# Reading an antibody interface on hydroxymyristoyl-ACP dehydratase

The target is hydroxymyristoyl-ACP dehydratase from Rhodanobacteraceae.

Target sequence: MNPVHAFTIDAGHPAFAGHFPGHPIAPGVLLLQHVADALRAVAGERMTGVPEAKFIQPLLPGESASVTLAGGEGRWKFTVARGSDVLVRGSVTGSAA

Starting antibody Fv, numbered sequentially along each chain: VH: EVQLVQSGAEVKKPGSSVKVSCKASGYTFSDSAISWVRQAPGQGLEWMGVIYLLVYFTNYAQKFQGRVTITADESTSTAYMELSSLRSEDTAVYYCARLSTRTYLSLDYWGQGTLVTVSS VL: NFMLTQPHSVSESPGKTVTISCTRSSGSIGLNYVQWYQQRPGSAPTTVIYEWNKRPSGVPDRFSGSIDSSSNSASLTISGLKTEDEADYYCQSGNYLFNIAVFGGGTKLTVL

In silico complex, binder last:
């Protein structure tokens, strides 16, 4: 199962300046927004919930990451990774858009 | 003016459940996150959990995992906290509080509190 | 998981300066914002400091916040103490990796 949604959060994104001065890190909600985008792009589903999300490593400014999805019919496991490094993993629910 | 208005005080028996509401106004509810915090009589503040409405994600303090459910109804701009299997130790004032919409890390507005008394 | 440790109580005379500490047991204070809340008896908490050292609108500039990376601690400093400052003060911080928040045990400030 390897549908992939690649993304980069621009180093100039306003969230980095406010999260945390001198140590910019992408907020977890921003990563979950990209999971929602991936679900829509890959499966045509609107994300309706996140039953589980485990945040493992941060995403730094200018880094690229990818979302992979496995499952179907409104029940999906996801992984957000930077290359081979898992940043977030969990499960989401969806419904037809 | 951001406001969080909570439901009224409740008296409950051990083993039952309570559901406290928190109606938000003065901002775009779906952009926010709502935390629930309790305070037993004479004690400090204790974080219970959070709902991030933007991404439909909830997270709970380990102490309450399995007993607490935090939900929201976007059509009424209302968050809910339900605590089950109540014990006398659950007697406390329960607060809802909004996380800052900028960082989602600080509690910038608080509800007035809801006293829940658990007694036989 | 981590703990935030505050003194149980502090006291000082009107016009003087008091500092309330908040020590984080693990993870860096410099990578996790600290907030300070004031709670007067019978009232909900209100924010007096956020993001280590910022004041909300309406909070007097005699309230200030700081951190010290070497002791892994944050401090709330109140100068020019007034009797109205008598309250409980809580620090709060989090862990961004787990989306959790923790409160310190609280400090009762008495202004004598």
């Amino acid at each position: 199962m390897n549908p992939v949604h690649a993304f980069t959060i621009d180093a100039g994104h306003p969230a980095f300046a406010g999260h945390f001065p001198g140590h910019p890190i992408a907020p977890g909600v921003l990563l979950l927004q990209h999971v929602a985008d991936a679900l829509r792009a890959v499966a045509g589903e609107r994300m309706t919930g996140v039953p589980e999300a485990k945040f493992i490593q941060p995403l730094l400014p200018g880094e690229s990451a990818s979302v992979t999805l496995a499952g179907g019919e409104g029940r999906w496991k996801f992984t957000v990774a930077r290359g081979s490094d898992v940043l977030v993993r969990g499960s989401v629910t969806g419904s037809a858009a | 003016e951001v406001q969080l208005v909570q439901s009224g005080a409740e008296v409950k028996k051990p083993g039952s459940s309570v559901k406290v509401s928190c109606k938000a106004s003065g901002y775009t509810f779906s952009d926010s996150a709502i935390s629930w915090v309790r305070q037993a009589p004479g004690q400090g503040l204790e974080w219970m959990g959070v709902i991030y409405l933007l991404v439909y994600f909830t997270n709970y303090a380990q102490k309450f995992q399995g007993r607490v459910t935090i939900t929201a109804d976007e059509s009424t701009s209302t968050a809910y906290m339900e605590l089950s299997s109540l014990r006398s130790e659950d007697t406390a004032v329960y607060y809802c509080a909004r996380l800052s919409t900028r960082t989602y890390l600080s509690l910038d507005y608080w509800g007035q509190g809801t006293l829940v008394t658990v007694s036989s | 998981n981590f703990m935030l440790t505050q003194p149980h109580s502090v006291s000082e005379s009107p016009g003087k300066t008091v500092t309330i500490s908040c020590t984080r047991s693990s993870g860096s204070i410099g990578l996790n914002y600290v907030q300070w809340y004031q709670q007067r008896p019978g009232s909900a908490p209100t924010t007096v400091i956020y993001e280590w050292n910022k004041r909300p609108s309406g909070v007097p500039d005699r309230f200030s916040g700081s951190i010290d990376s070497s002791s892994n601690s944050a401090s709330l400093t109140i100068s020019g103490l007034k009797t109205e400052d008598e309250a409980d003060y809580y620090c709060q911080s989090g862990n961004y990796l787990f989306n959790i928040a923790v409160f310190g045990g609280g400090t009762k400030l008495t202004v004598l």

The structures here are modeled, and every binding effect is a prediction drawn from them rather than a measurement.

## The CDR-H2 and CDR-L3 contacts

Heavy-chain tyrosine 52 to lysine comes paired with phenylalanine 57 to tryptophan, both in CDR-H2. Tyr52 touches target Val29, and Phe57 lies against target Leu32, Val50, Ala53 and Phe55. Is this variant a stronger or weaker binder than the start, our initial baseline?

Prediction: A weaker one. Its pose is too uncertain to read contacts from. This greasy patch may resist the charge, the larger ring or both.

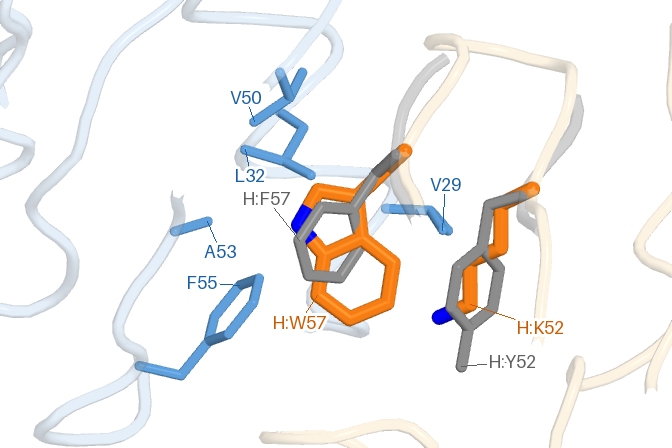
Heavy-chain tyrosine 52 to lysine and phenylalanine 57 to tryptophan are overlaid on the earlier pose, old side chains gray, new ones orange, and target Val29, Leu32, Val50 and Phe55 blue. In every panel, a dashed line is a polar contact in that particular model; the text counts only contacts that most of the models share.

In CDR-L3, light-chain Tyr96 touches target Ile25, and its neighbor Leu97 meets target Ile56, Gln57 and Pro58. Does changing tyrosine 96 to glycine and leucine 97 to phenylalanine strengthen or weaken the complex?

Prediction: Strengthens it, and both substitutions enter the baseline. Gly96 forms a backbone hydrogen bond with target Gly28. Phe97 keeps leucine's partners and adds target Gly28, Leu31, Phe55 and Val88, though light-chain Tyr33 leaves target Phe20. The ring plausibly fills a nonpolar recess better, but either substitution could contribute.

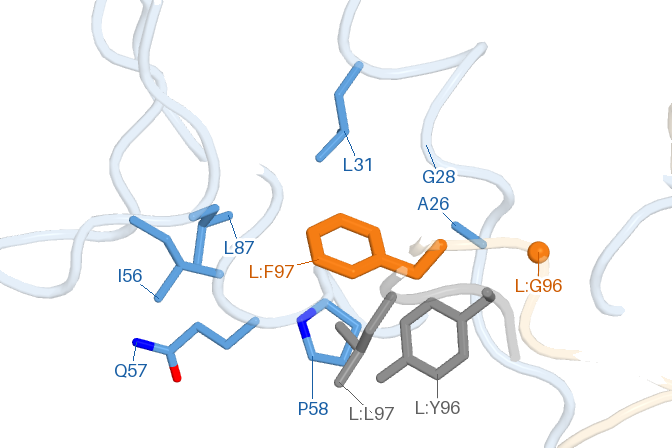
Light-chain tyrosine 96 to glycine and leucine 97 to phenylalanine appear near target Gly28, Leu31 and Pro58, with the old binder overlaid on the new pose.

What does changing light-chain glycine 96 to arginine and phenylalanine 97 to leucine, the residues making those new contacts, do to the interaction?

Prediction: It loosens the interaction. The pose shifts, with Arg96 against target Phe20 and Ile25, and Leu97 reaching only target Gln57 and Pro58. Both the missing ring and a charge beside nonpolar residues could be responsible.

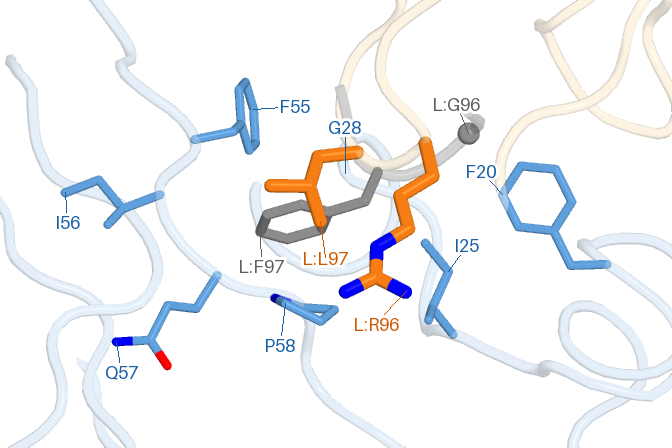
Light-chain glycine 96 to arginine and phenylalanine 97 to leucine appear with target Phe20, Ile25 and Pro58.

## CDR-L1 and the CDR3 loops

Light-chain Leu31, in CDR-L1, rests on target His23. Does the leucine 31 to glycine variant lose or gain affinity relative to the baseline?

Prediction: It gains affinity and becomes the baseline. Gly31 only grazes target His23 and Ile25, so added packing is no explanation. Removing the side chain may let the two backbones approach more easily.

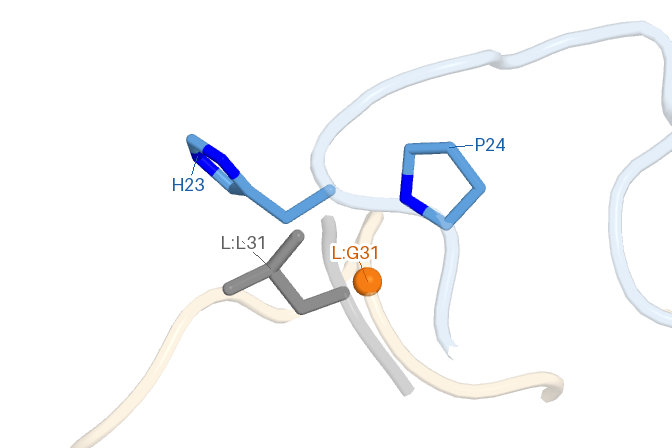
Light-chain leucine 31 to glycine appears beside target His23 and Pro24.

Heavy-chain Leu99, in CDR-H3, has no consistent target contact, while light-chain Gly96 bonds to the backbone of target Gly28. Does combining leucine 99 to aspartate with glycine 96 to tyrosine reduce the binder's hold?

Prediction: No, the hold becomes firmer, and both carry forward. Tyr96 keeps the backbone bond and adds packing against target Pro27, while Asp99 finds no lasting partner. Heavy-chain Tyr104 and light-chain Phe97 gain hydrogen bonds to the target backbone at Ile25 and Gly28, respectively, as heavy-chain Tyr56 loses its bond to target Val50. The loops may seat better, though neither substitution can take sole credit.

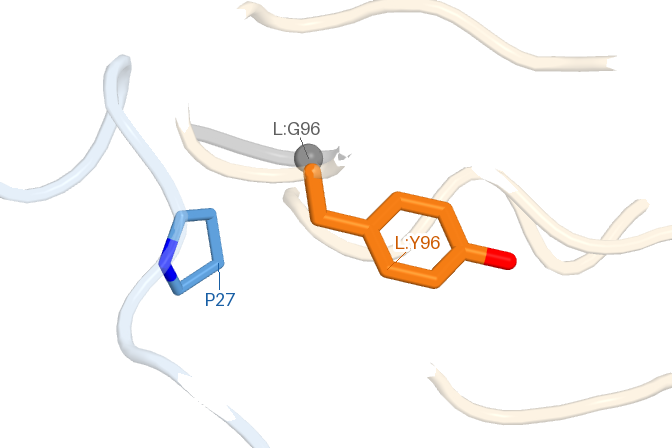
Light-chain glycine 96 to tyrosine appears beside target Pro27.

Heavy-chain Tyr56 touches target Thr48, and heavy-chain Tyr104 lies on target Pro27 while bonding to Ile25. With tyrosine 56 to leucine and tyrosine 104 to tryptophan, is the binder stronger or weaker than the baseline?

Prediction: Weaker. Leu56 still meets target Thr48, and Trp104 touches target Ala15, Pro24 and Pro27 but lacks the hydrogen bond. Broader packing may not replace that bond, although Leu56 could also carry a cost.

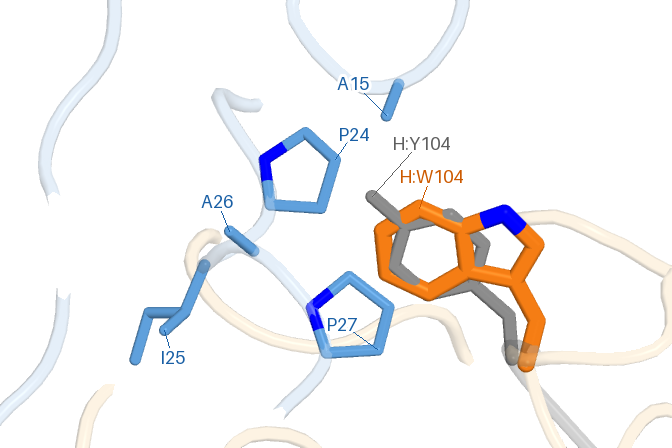
Heavy-chain tyrosine 104 to tryptophan appears with target Ala15, Pro24, Ile25 and Pro27.

At that same contact with target Ile25 and Pro27, does heavy-chain tyrosine 104 to valine alone strengthen or weaken the complex?

Prediction: Weakens it greatly. Val104 makes no stable contact, probably because it is too short to reach the proline and has no hydroxyl to offer the backbone.

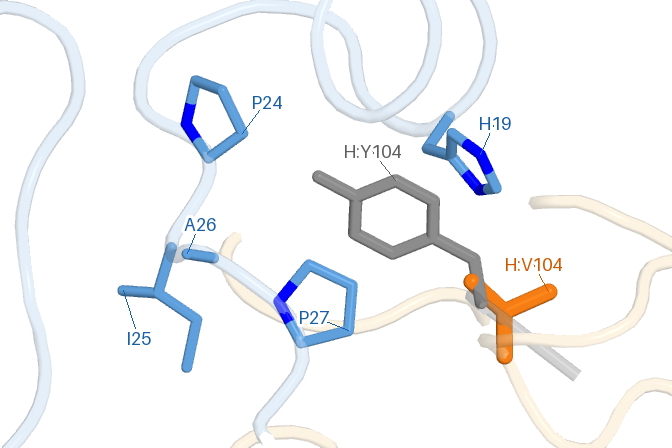
Heavy-chain tyrosine 104 to valine appears with target Pro24, Ile25 and Pro27.

## The CDR-L2 and CDR-L3 surface

Light-chain Trp52, in CDR-L2, covers target Pro21, Gly22 and Pro24. Light-chain Phe97 bonds to target Gly28 and nestles among Gly28, Phe55 through Pro58, and Val88. What do tryptophan 52 to serine and phenylalanine 97 to leucine do to the interaction?

Prediction: They loosen it sharply. Ser52 has no steady partner, and Leu97 retains only target Phe55 through Pro58. Heavy-chain Tyr104 and light-chain Gly30 lose their hydrogen bonds, and light-chain Asn53 leaves target Pro21. Removing both rings seems to unsettle the wider interface.

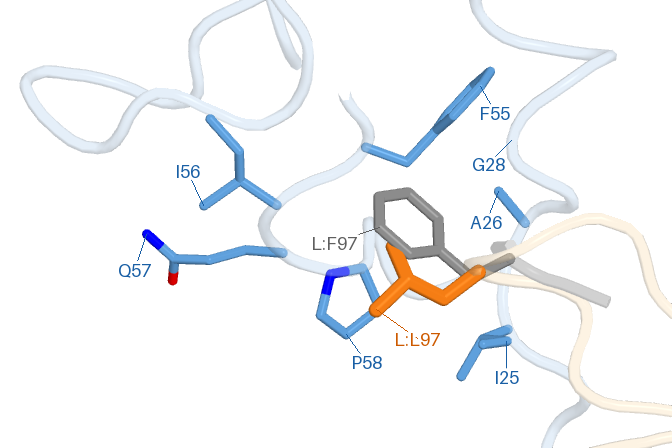
Light-chain phenylalanine 97 to leucine appears with target Gly28 and Phe55 through Pro58.

Light-chain tryptophan 52 to asparagine changes only the residue covering target Pro21, Gly22 and Pro24. Does this variant lose or gain affinity?

Prediction: It loses affinity. Asn52 has no consistent contact, heavy-chain Tyr104 loses its hydrogen bond, and light-chain Asn53 again leaves target Pro21. Prolines pack well against aromatic faces, which small polar residues probably cannot replace here.

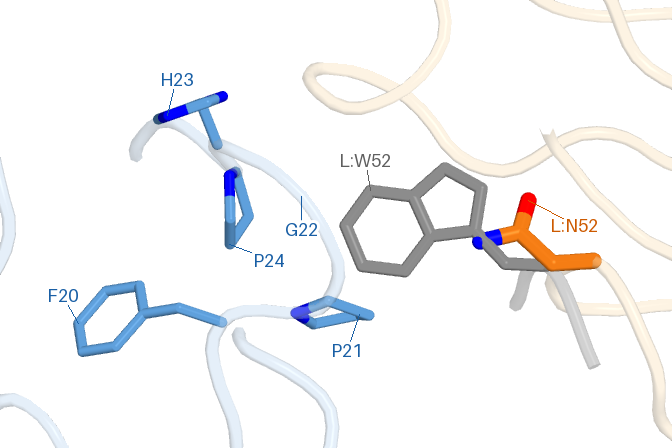
Light-chain tryptophan 52 to asparagine appears beside target Phe20 through Pro24.

Light-chain Phe98, in CDR-L3, leans on target Phe55. Does phenylalanine 98 to methionine reduce the binder's hold?

Prediction: Yes, the hold is reduced. Met98 touches the same residue, so the contacts alone do not explain it. A rigid ring may suit its aromatic partner better than a flexible chain does.

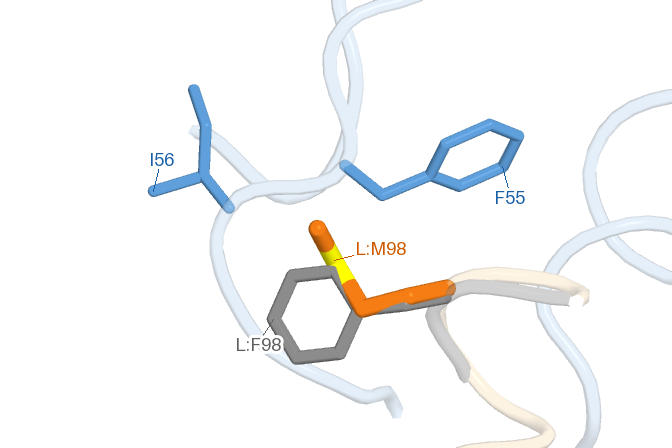
Light-chain phenylalanine 98 to methionine appears with target Phe55 and Ile56.

Light-chain phenylalanine 97 to leucine now comes alone, replacing the ring among target Gly28, Phe55 through Pro58, and Val88. Which describes this variant better, a stronger binder than the baseline or a weaker one?

Prediction: A much weaker one. Leu97 keeps only target Phe55, Gln57 and Pro58, and its backbone bond disappears. So do the bonds from heavy-chain Tyr104 and light-chain Gly30, while light-chain Trp52 leaves target Gly22. This isolates the ring's importance and suggests that it also helps position neighboring loops.

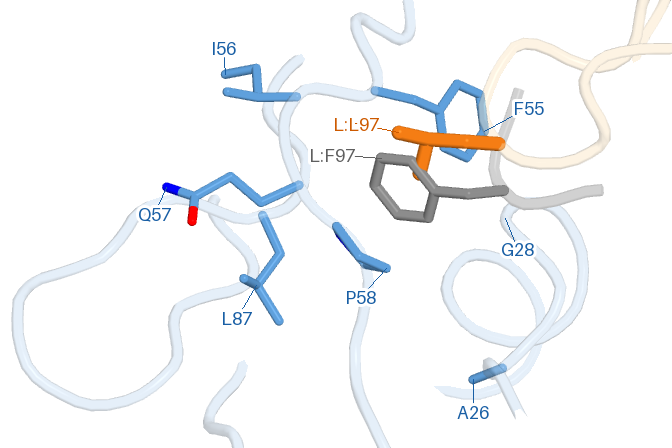
Light-chain phenylalanine 97 to leucine appears with target Gly28, Phe55, Pro58 and Leu87.

## Along the target's Phe20 to Pro27 loop

Heavy-chain Tyr104 engages target Ile25 and Pro27, and in the current baseline light-chain Gly31 also bonds to the Ile25 backbone. Does pairing tyrosine 104 to glycine with glycine 31 to tyrosine strengthen or weaken the complex?

Prediction: Weakens it severely. Gly104 has no lasting contact, and Tyr31 trades the backbone bond for packing against target His23. Heavy-chain Tyr56 regains its bond to target Val50, but other contacts with target Pro21, Pro24 and Val29 are lost. Both substitutions may hurt, since earlier variants favor tyrosine at the first position and glycine at the second.

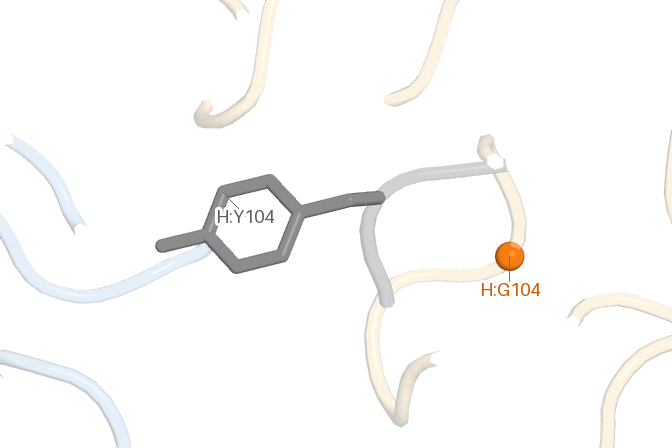
Heavy-chain tyrosine 104 to glycine appears with the old binder overlaid on the new pose and no target residue near enough to draw.

Light-chain Gly30, in CDR-L1, shares a backbone hydrogen bond with target His23. What does glycine 30 to glutamine do to the interaction?

Prediction: Nothing notable; the interaction holds, and the baseline keeps glycine. Gln30 merely brushes target Pro21 through Pro24, and light-chain Asn53 leaves target Pro21. That contact and the backbone bond appear dispensable.

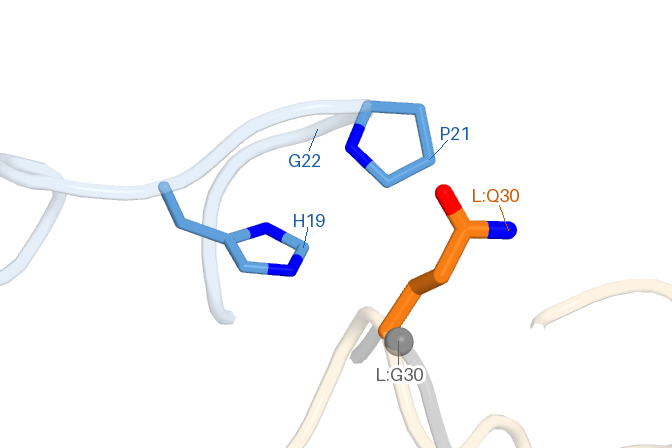
Light-chain glycine 30 to glutamine appears near target His19, Pro21 and Gly22.

Light-chain Lys54, in CDR-L2, lies against target Phe20. Does lysine 54 to leucine bring a loss or a gain in affinity?

Prediction: A loss. Leu54 makes no stable contact. Lysine's longer reach, or its charge near an aromatic ring, may account for the difference.

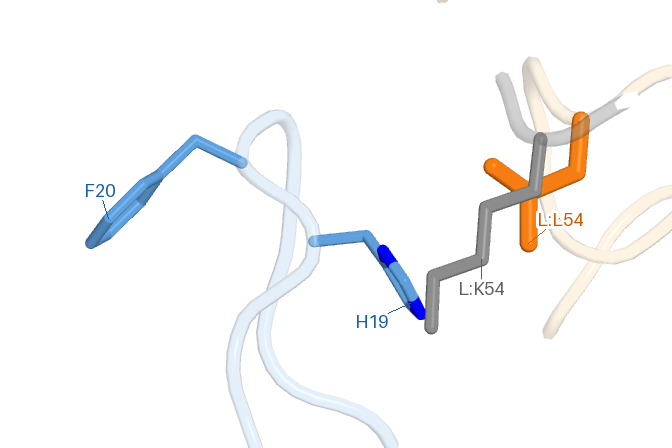
Light-chain lysine 54 to leucine appears with target His19 and Phe20.

## Around target Gly28 and Val29

Heavy-chain Tyr52 touches target Val29, while light-chain Phe97 spans target Gly28, Phe55 through Pro58, and Val88. Do tyrosine 52 to phenylalanine and phenylalanine 97 to leucine together reduce the binder's hold?

Prediction: Yes, the hold is greatly reduced. No reliable pose emerges. Leu97 alone already brings a large predicted loss, so the effect of removing the tyrosine hydroxyl remains unknown.

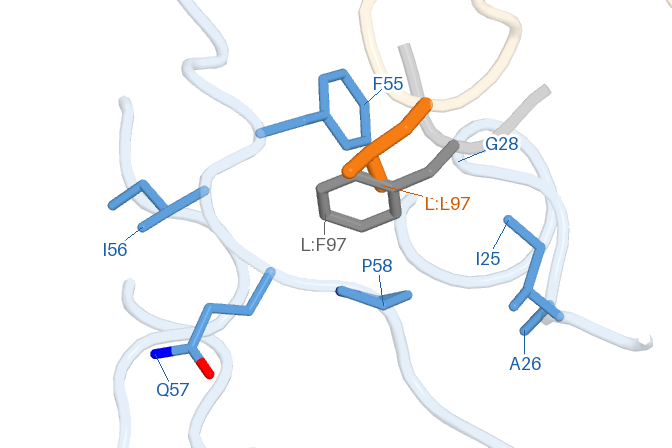
Light-chain phenylalanine 97 to leucine appears with target Ile25, Gly28 and Phe55 through Pro58.

Light-chain Tyr96 rests on target Pro27, light-chain Phe97 occupies the recess by target Phe55 and Val88, and both bond to target Gly28. Do tyrosine 96 to asparagine and phenylalanine 97 to histidine make a stronger binder or a weaker one?

Prediction: A far weaker one. Asn96 keeps its bond, touches target Ile25 and Pro27, and adds a bond to Ile25. His97 bonds to the target backbone at Ile56 and Gln57 but leaves Gly28 and Val88. Light-chain Asn99 gains a bond to target Gly28, while heavy-chain Tyr104 loses its own to target Ile25. Extra hydrogen bonds apparently cannot replace aromatic packing, perhaps because polar groups must shed water to form them.

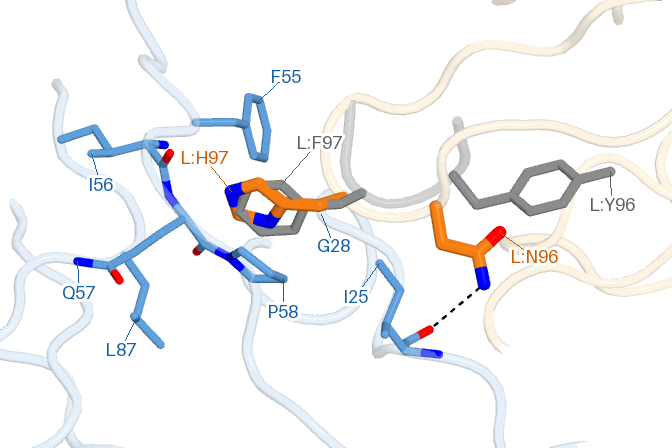
Light-chain tyrosine 96 to asparagine and phenylalanine 97 to histidine appear with target Ile25, Gly28, Ile56 and Gln57.

## The whole interface

The best design is predicted to bind far better than the start. It carries heavy-chain leucine 99 to aspartate, plus light-chain leucine 31 to glycine and leucine 97 to phenylalanine. Light-chain position 96 is back to its starting tyrosine.

Final sequence: VH: EVQLVQSGAEVKKPGSSVKVSCKASGYTFSDSAISWVRQAPGQGLEWMGVIYLLVYFTNYAQKFQGRVTITADESTSTAYMELSSLRSEDTAVYYCARDSTRTYLSLDYWGQGTLVTVSS VL: NFMLTQPHSVSESPGKTVTISCTRSSGSIGGNYVQWYQQRPGSAPTTVIYEWNKRPSGVPDRFSGSIDSSSNSASLTISGLKTEDEADYYCQSGNYFFNIAVFGGGTKLTVL

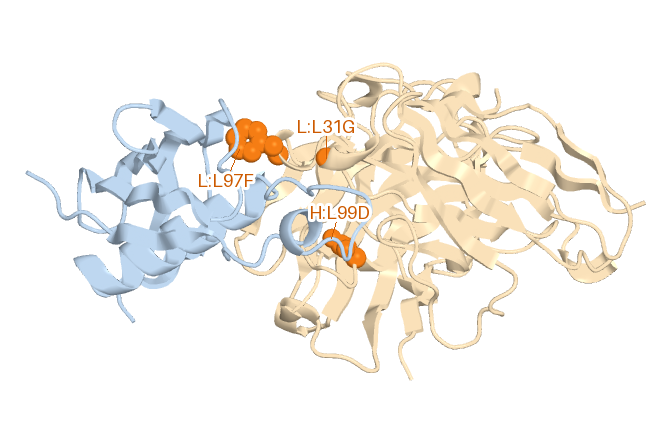
The final complex shows the target in pale blue and the binder in pale orange, with side chains that differ from the start as orange spheres.

The predictions favor well-placed aromatic rings, above all light-chain Phe97 between target Gly28, Phe55 through Pro58, and Val88, and heavy-chain Tyr104, which lies on target Pro27 and bonds to the Ile25 backbone. Light-chain Trp52 against the target's prolines and light-chain Phe98 against target Phe55 support them.

Along the target's Phe20 to Pro27 loop, the predictions prefer glycine at light-chain 31 and lysine at light-chain 54, while light-chain 30 tolerates glutamine. Light-chain Tyr96 and heavy-chain Tyr52, Tyr56, Phe57 and Asp99 are reasonable to keep, though none is tested alone. The substitutions to avoid are those that trade the main rings for smaller aliphatic or polar side chains, which are expected to weaken binding even when new hydrogen bonds appear.